# A nanobody interface with a Parcubacteria YcfA family protein

This site on a YcfA family protein from the Parcubacteria group confronts a binder with mixed chemistry. One loop interleaves acidic, basic and greasy side chains, while the neighbouring helices offer hydrophobic surface, further charges and exposed backbone. Covering polar groups costs them their water, so a binder has to balance burial against hydrogen bonding and charge pairing.

All structures and binding effects described here are computed, and none has been measured.

Target sequence: MPKKQNVTNRQFQQFLIYVGCSFKRSKGDHFVYVRPDLLRPVIVPKDNPIPQFIVRNNLKLLGMSWEEFFNIIDRM

Starting nanobody (VHH) sequence: EVQLVESGGGVVQPGGSLRLSCAASGFTVSEYPMYWYRQAAGIERELIASINMFGLIDYVKSVKGRFTISRDNSENTMYLQMNSLRAEDTGLYYCATRTWDSIRPRLVMHWGQGTLVTVSS

In silico complex, binder last:
């Protein structure tokens, strides 16, 4: 399946907005995003690039595959 | 074509149990996020339970410990086991799924018609 690339903090936040999340707040070392179909917030570390396992875990929470993620990123 | 049909609603006394079913067609339940919502009279539809294609399960606090979401891939059906029912649980229960529309890039929610649950003595 698609190669996993380094994902910048800015790129991931833009992706979250694109797929319908809303910025909630900034806390210490992370940002908090929400979406109405999610019962847990999406936590984005301020690290740049974002560690790959955190991207993977956030995609799992969002209910999105890596393929969907890269297809969307390519169109942003 | 995505279709969702809820069943299993009815009238039950407080403390009782019901099991709701959501039969799906047009997609495989294990490959998409699935949701239970409920709507009491005069209130907006509330997300109460979810299960996604990775097996992540979440509940709203008011039902956690009393309700259990599950799915059976062989029957292409999602369930909601509701125990220790309260008057506050009365409402119309909907199942839903979410897809991505690649032609008009956006998330699309698909809803069933709902099944009525009434908790009264």
């Amino acid at each position: 399946m698609p190669k996993k690339q380094n994902v910048t903090n800015r790129q991931f936040q833009q992706f979250l907005i694109y797929v319908g999340c809303s910025f909630k707040r900034s806390k210490g070392d992370h940002f908090v995003y929400v979406r109405p179909d999610l019962l847990r917030p999406v936590i984005v570390p301020k690290d740049n690039p974002i560690p790959q396992f955190i991207v993977r875990n956030n995609l799992k929470l969002l209910g999105m595959s890596w393929e969907e993620f890269f297809n969307i990123i390519d169109r942003m | 074509e995505v279709q969702l049909v809820e069943s299993g609603g009815g009238v039950v006394q407080p403390g009782g149990s019901l099991r709701l079913s959501c039969a799906a067609s047009g997609f495989t339940v294990s490959e998409y996020p699935m949701y239970w919502y409920r709507q009491a009279a005069g209130i907006e539809r509330e997300l109460i339970a979810s299960i996604n294609m990775f097996g992540l399960i979440d509940y709203v606090k008011s039902v956690k410990g009393r309700f259990t979401i599950s799915r059976d891939n062989s029957e292409n059906t999602m369930y909601l086991q509701m125990n220790s029912l309260r008057a506050e649980d009365t409402g119309l229960y909907y199942c839903a799924t979410r897809t991505w529309d690649s032609i008009r890039p956006r998330l699309v929610m698909h809803w069933g018609q709902g099944t009525l649950v009434t908790v009264s003595s």

Numbering is sequential along each chain and follows no antibody scheme. Each variant is made from, and compared with, the working design, meaning the best one so far. Replacements are always in the binder.

## The Asp37 loop and the Gly63 turn of the target

Tyr35Arg with Phe54Tyr is expected to hurt badly. In the working design, binder Tyr35 lies against target Asp37 and hydrogen-bonds to it, while binder Phe54 covers target Lys60, Gly63 and Met64. The variant has no reliable predicted placement, so neither replacement can be singled out.

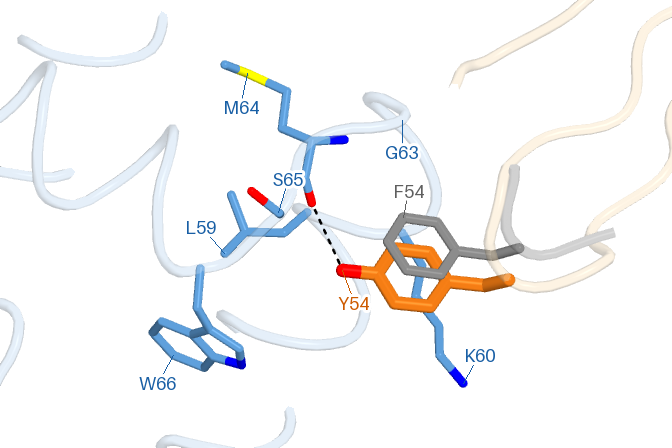
Phe54Tyr is shown near target Lys60, Gly63 and Met64, with the old side chain gray, the new one orange and target residues blue. Only one of the repeated predictions is pictured each time, with dashes for its possible hydrogen bonds; only those that persist from model to model count as bonds in the text.

Met53Phe alone underperforms in silico by a wide margin. The CDR2 methionine rests on target Gly63 and Met64, and with phenylalanine the model cannot settle on a bound arrangement. A rigid ring may fit this turn less readily than a flexible chain.

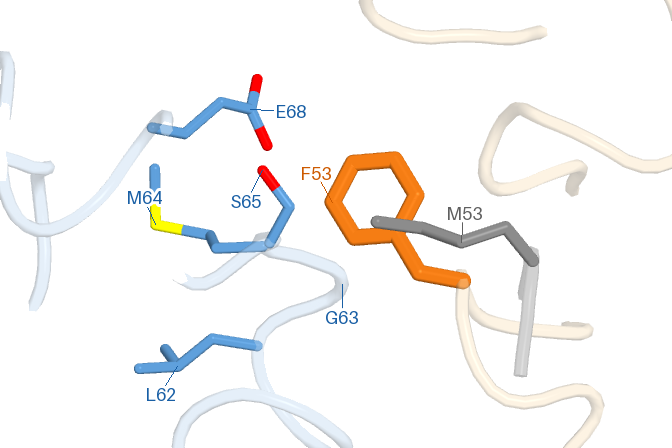
Met53Phe is laid onto the earlier design's pose beside target Gly63, Met64 and Glu68.

## CDR3 against the target helices

Trp100Phe with Ser102Ile outperforms the working design in silico, and both replacements carry forward. The smaller ring at 100 keeps tryptophan's contacts with target Val19 and Ile72 but gives up Tyr18. Binder Ile102 retains the backbone hydrogen bond to target Arg75 and adds contact with Ile72. Extra hydrophobic cover on that helix is a plausible reason, though the credit belongs to the pair.

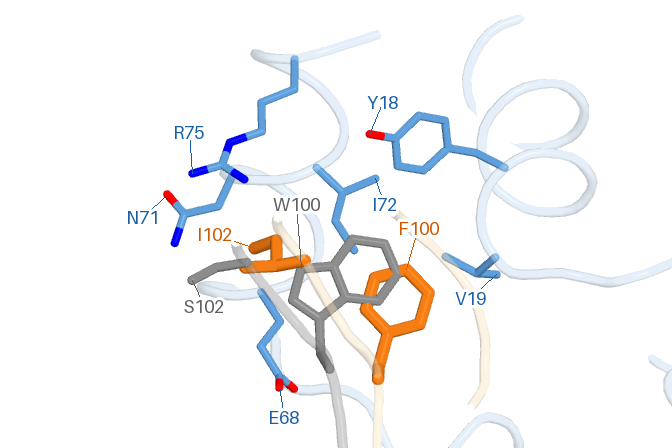
Trp100Phe and Ser102Ile appear with target Tyr18, Val19, Ile72 and Arg75.

## CDR1 and CDR2 along the charged loop

Asp58Trp with Ile103Ala is expected to hurt severely. Binder Asp58 sits against target Leu39 and Arg40 and forms a salt bridge with the arginine, whereas CDR3 Ile103 only grazes target Arg75. No dependable complex emerges. Position 58 has more to lose, but this variant does not separate the two changes.

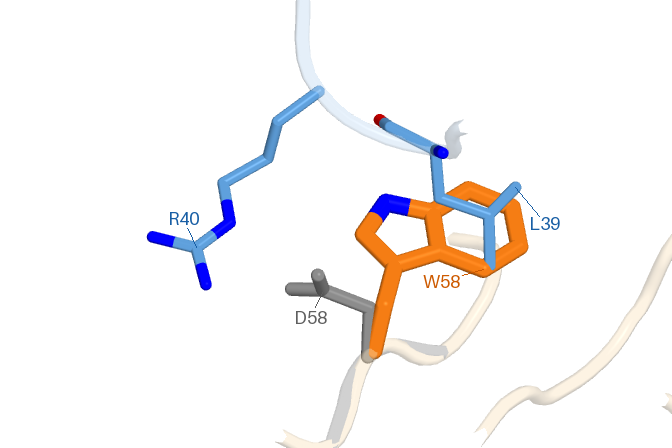
Asp58Trp is overlaid on the earlier design's pose next to target Leu39 and Arg40.

Pairing Tyr35Arg with Leu56Ile gives a variant that greatly underperforms in silico. It removes the tyrosine that bonds to target Asp37 and moves the branch point of binder Leu56, which now touches target Arg40 and Leu61. Its placement is too uncertain to read new contacts. Both variants containing Tyr35Arg fare poorly, suggesting that a nearby aspartate is not enough to make arginine suitable.

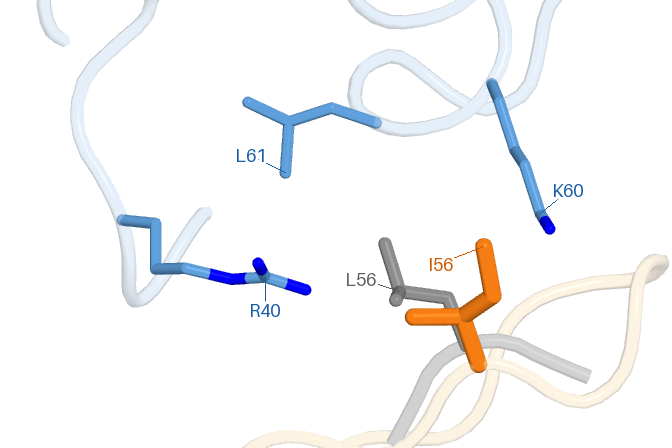
Leu56Ile is superimposed on the earlier design's pose among target Arg40, Lys60 and Leu61.

Tyr35Pro together with Asn52Asp is expected to hurt greatly, and the modelled complex is again unreliable. Proline cannot supply tyrosine's hydrogen bond to target Asp37 and may distort the binder's strand. Binder Asn52 hydrogen-bonds to the backbone of target Lys60, and aspartate lacks its amide donor. Either change could be responsible.

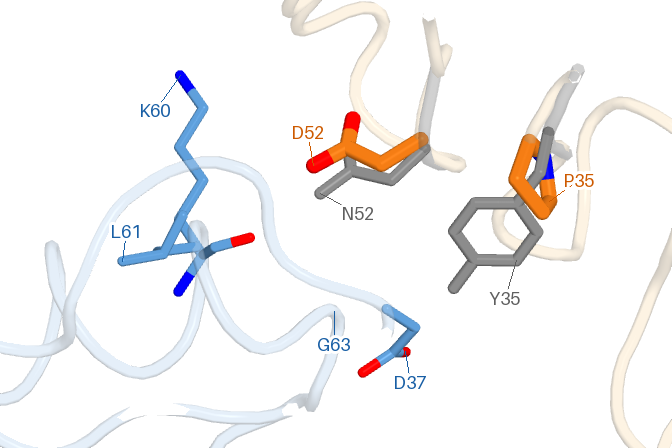
Asn52Asp and Tyr35Pro are laid onto the earlier design's pose with target Asp37, Lys60 and Gly63.

## CDR3 beside target Arg35 and Asp37

Met109Phe is expected to help, and it joins the working design. The methionine has no consistent target contact, while the phenylalanine reaches Asp37. Binder Phe100 also picks up contact with target Tyr18. The ring probably fills space beside the loop and may steady CDR3.

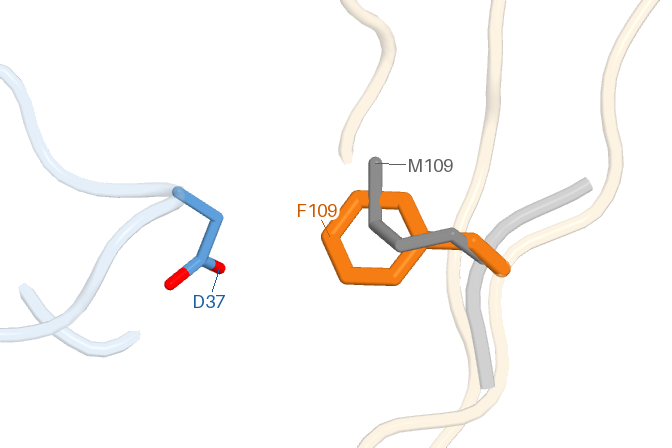
Met109Phe is shown beside target Asp37.

Leu107Tyr underperforms in silico. Leucine simply leans on target Arg35. Tyrosine keeps that contact, touches target Val19, and hydrogen-bonds to both Arg35 and the Val19 backbone, but binder Phe100 loses target Tyr18. The new bonds may not repay the cost of burying a hydroxyl and disturbing nearby packing.

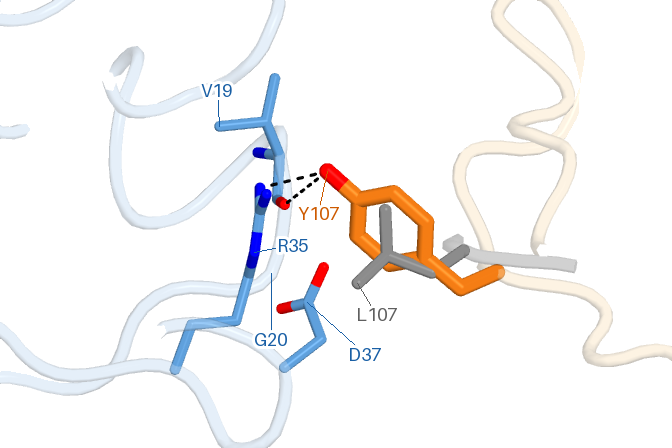
Leu107Tyr appears with target Val19, Gly20, Arg35 and Asp37.

Adding a hydroxyl through Phe109Tyr is expected to hurt. The ring stays against target Asp37 and gains a hydrogen bond to it. Binder Arg98 also gains a bond to the target Gly63 backbone, and binder Leu107 reaches target Val19. However, binder Leu56, Phe100 and Ile102 lose contact with target Arg40, Tyr18 and Ile72, respectively. These scattered losses seem to outweigh the gains.

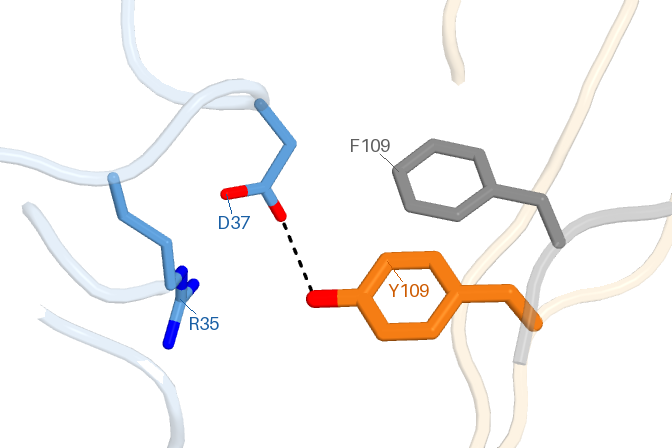
Phe109Tyr is drawn with target Arg35 and Asp37.

## The charged loop and its flanks

With Tyr35Met and Asp58Phe, the design underperforms heavily in silico. Methionine still touches target Asp37 but lacks the hydrogen bond. Phenylalanine covers target Leu39, Arg40 and Leu61 but cannot form the salt bridge. Binder Leu56 loses its contacts, and binder Lys64 comes close to the like-charged target Arg40. Binder Tyr37 gains a bond to the target Pro36 backbone and binder Leu47 meets target Leu38, apparently too little to replace the matched polar pairs.

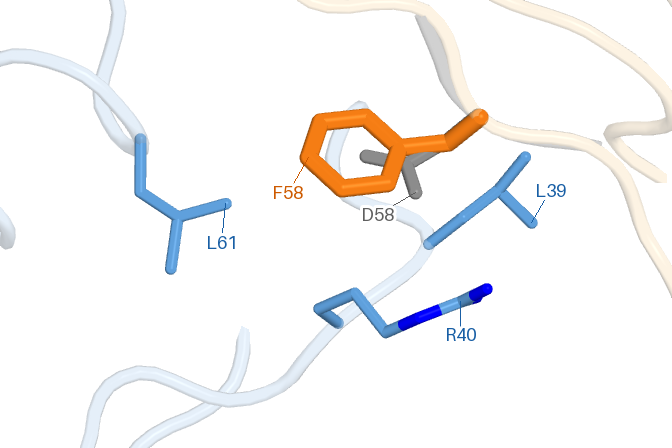
Asp58Phe is shown among target Leu39, Arg40 and Leu61.

Phe109Arg is expected to hurt a great deal. Where the ring lies against target Asp37, arginine makes only glancing contact and no salt bridge. Binder Phe100 loses target Tyr18 and Val19, and binder Leu56 loses target Arg40, although binder Pro105 gains target Arg75. Position 109 appears to need nonpolar shape more than complementary charge.

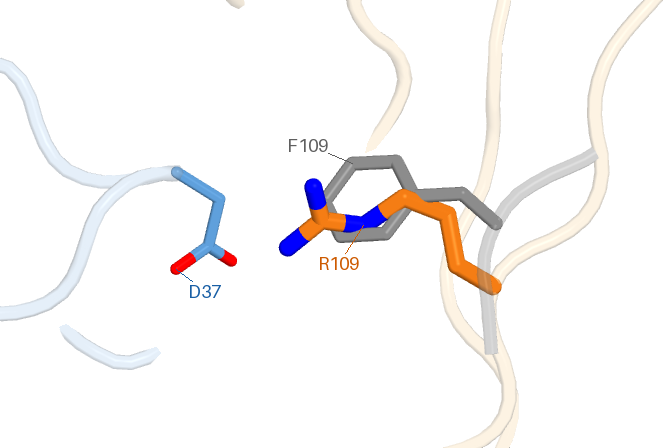
Phe109Arg is drawn next to target Asp37.

The combination of Phe54Glu and Leu107Gln sharply underperforms in silico. It makes polar the side chains that cover the target's Gly63 turn and Arg35, and no trustworthy pose results. Lost hydrophobic packing is a likely cause, but each replacement's share is unknown.

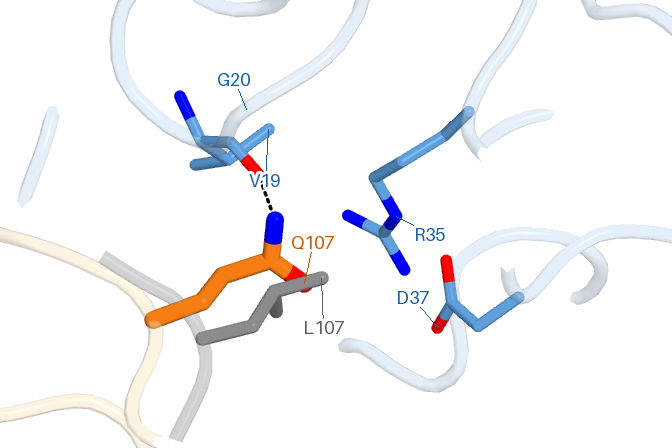
Leu107Gln appears near target Val19, Arg35 and Asp37.

Phe100Val with Leu107Tyr is expected to hurt. Valine holds none of phenylalanine's contacts with target Tyr18, Val19 and Ile72, presumably because it is too short. Binder Tyr107 keeps leucine's contact with target Arg35 and adds a hydrogen bond, while binder Ile102 loses its packing against target Arg75. Since Leu107Tyr is unfavourable alone, valine cannot take all the blame.

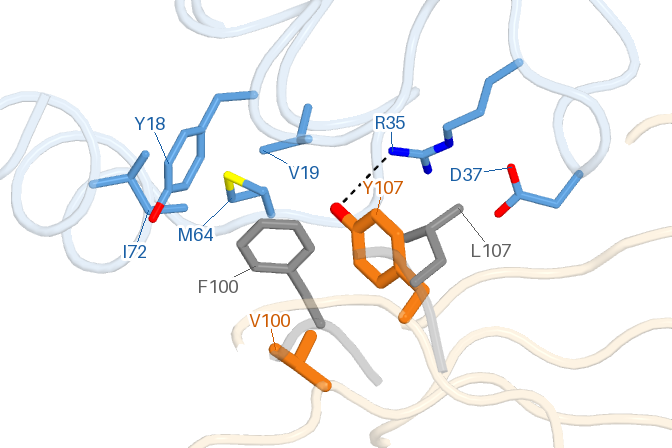
Leu107Tyr and Phe100Val are shown with target Tyr18, Val19, Arg35 and Ile72.

## CDR2 from target Leu39 to the Gly63 turn

Tyr59Phe performs about the same as the working design in silico and is not kept. Either ring only brushes target Leu39, so the hydroxyl seems to matter little.

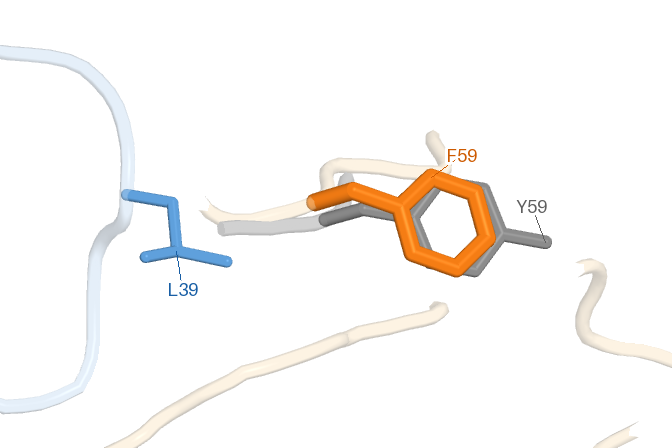
Tyr59Phe is drawn beside target Leu39.

On its own, Asp58Trp underperforms drastically in silico. A bulky neutral ring replaces the aspartate that nestles against target Leu39 and pairs with Arg40, and the binder can no longer be placed with confidence. This replacement is therefore damaging even without Ile103Ala, consistent with a need for a small acidic residue here.

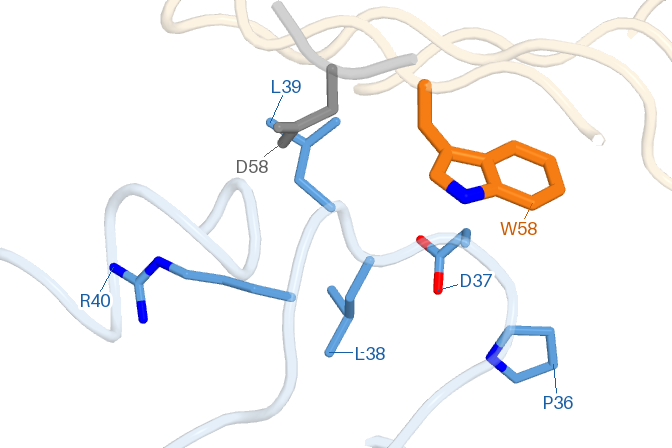
Asp58Trp is overlaid on the earlier design's pose along target Pro36 to Arg40.

Met53Lys outperforms the working design in silico and is kept. Methionine by now touches only target Gly63, whereas lysine forms a salt bridge with target Glu68. Binder Asn52 takes up contact with Gly63, while binder Arg98 loses its hydrogen bond to the target Leu62 backbone. Unlike phenylalanine, lysine preserves a flexible chain, and its charged tip probably supplies the gain.

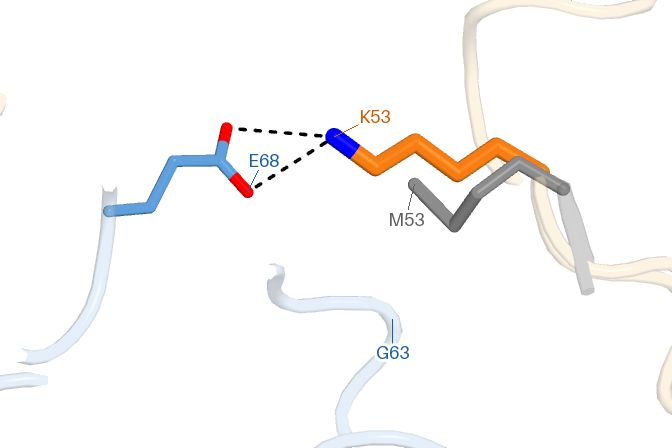
Met53Lys is shown with target Gly63 and Glu68.

## The whole interface

The best design carries Met53Lys, Trp100Phe, Ser102Ile and Met109Phe. It far outperforms the start in silico, and its interface is predicted with confidence.

Final sequence: EVQLVESGGGVVQPGGSLRLSCAASGFTVSEYPMYWYRQAAGIERELIASINKFGLIDYVKSVKGRFTISRDNSENTMYLQMNSLRAEDTGLYYCATRTFDIIRPRLVFHWGQGTLVTVSS

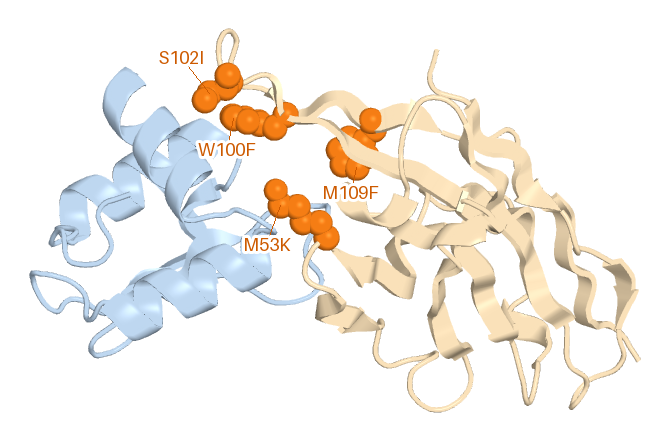
The final complex shows the target in pale blue and the binder in pale orange, with side chains that differ from the start as orange spheres.

Along the target's charged loop, the predictions favor keeping matched polar partners: binder Tyr35 for target Asp37 and binder Asp58 for target Arg40. Binder Arg98 also pairs with Asp37, though no variant tests it. Around these pairs, nonpolar side chains are preferred, with binder Leu107 on target Arg35 and binder Phe109 on target Asp37.

On the helical patch around target Tyr18, Val19 and Ile72, the favored combination is an aromatic ring at binder position 100 and a branched hydrophobe at 102. Near the target's Gly63 turn, the best model retains binder Asn52 and Phe54, with a flexible cation at 53 reaching target Glu68.

The predictions argue against bulky rings at binder positions 53 and 58, tyrosine at 107 or 109, and arginine at 109 or, less certainly, at 35. An added hydrogen bond or opposite charge is not expected to help when it comes at the expense of packing elsewhere.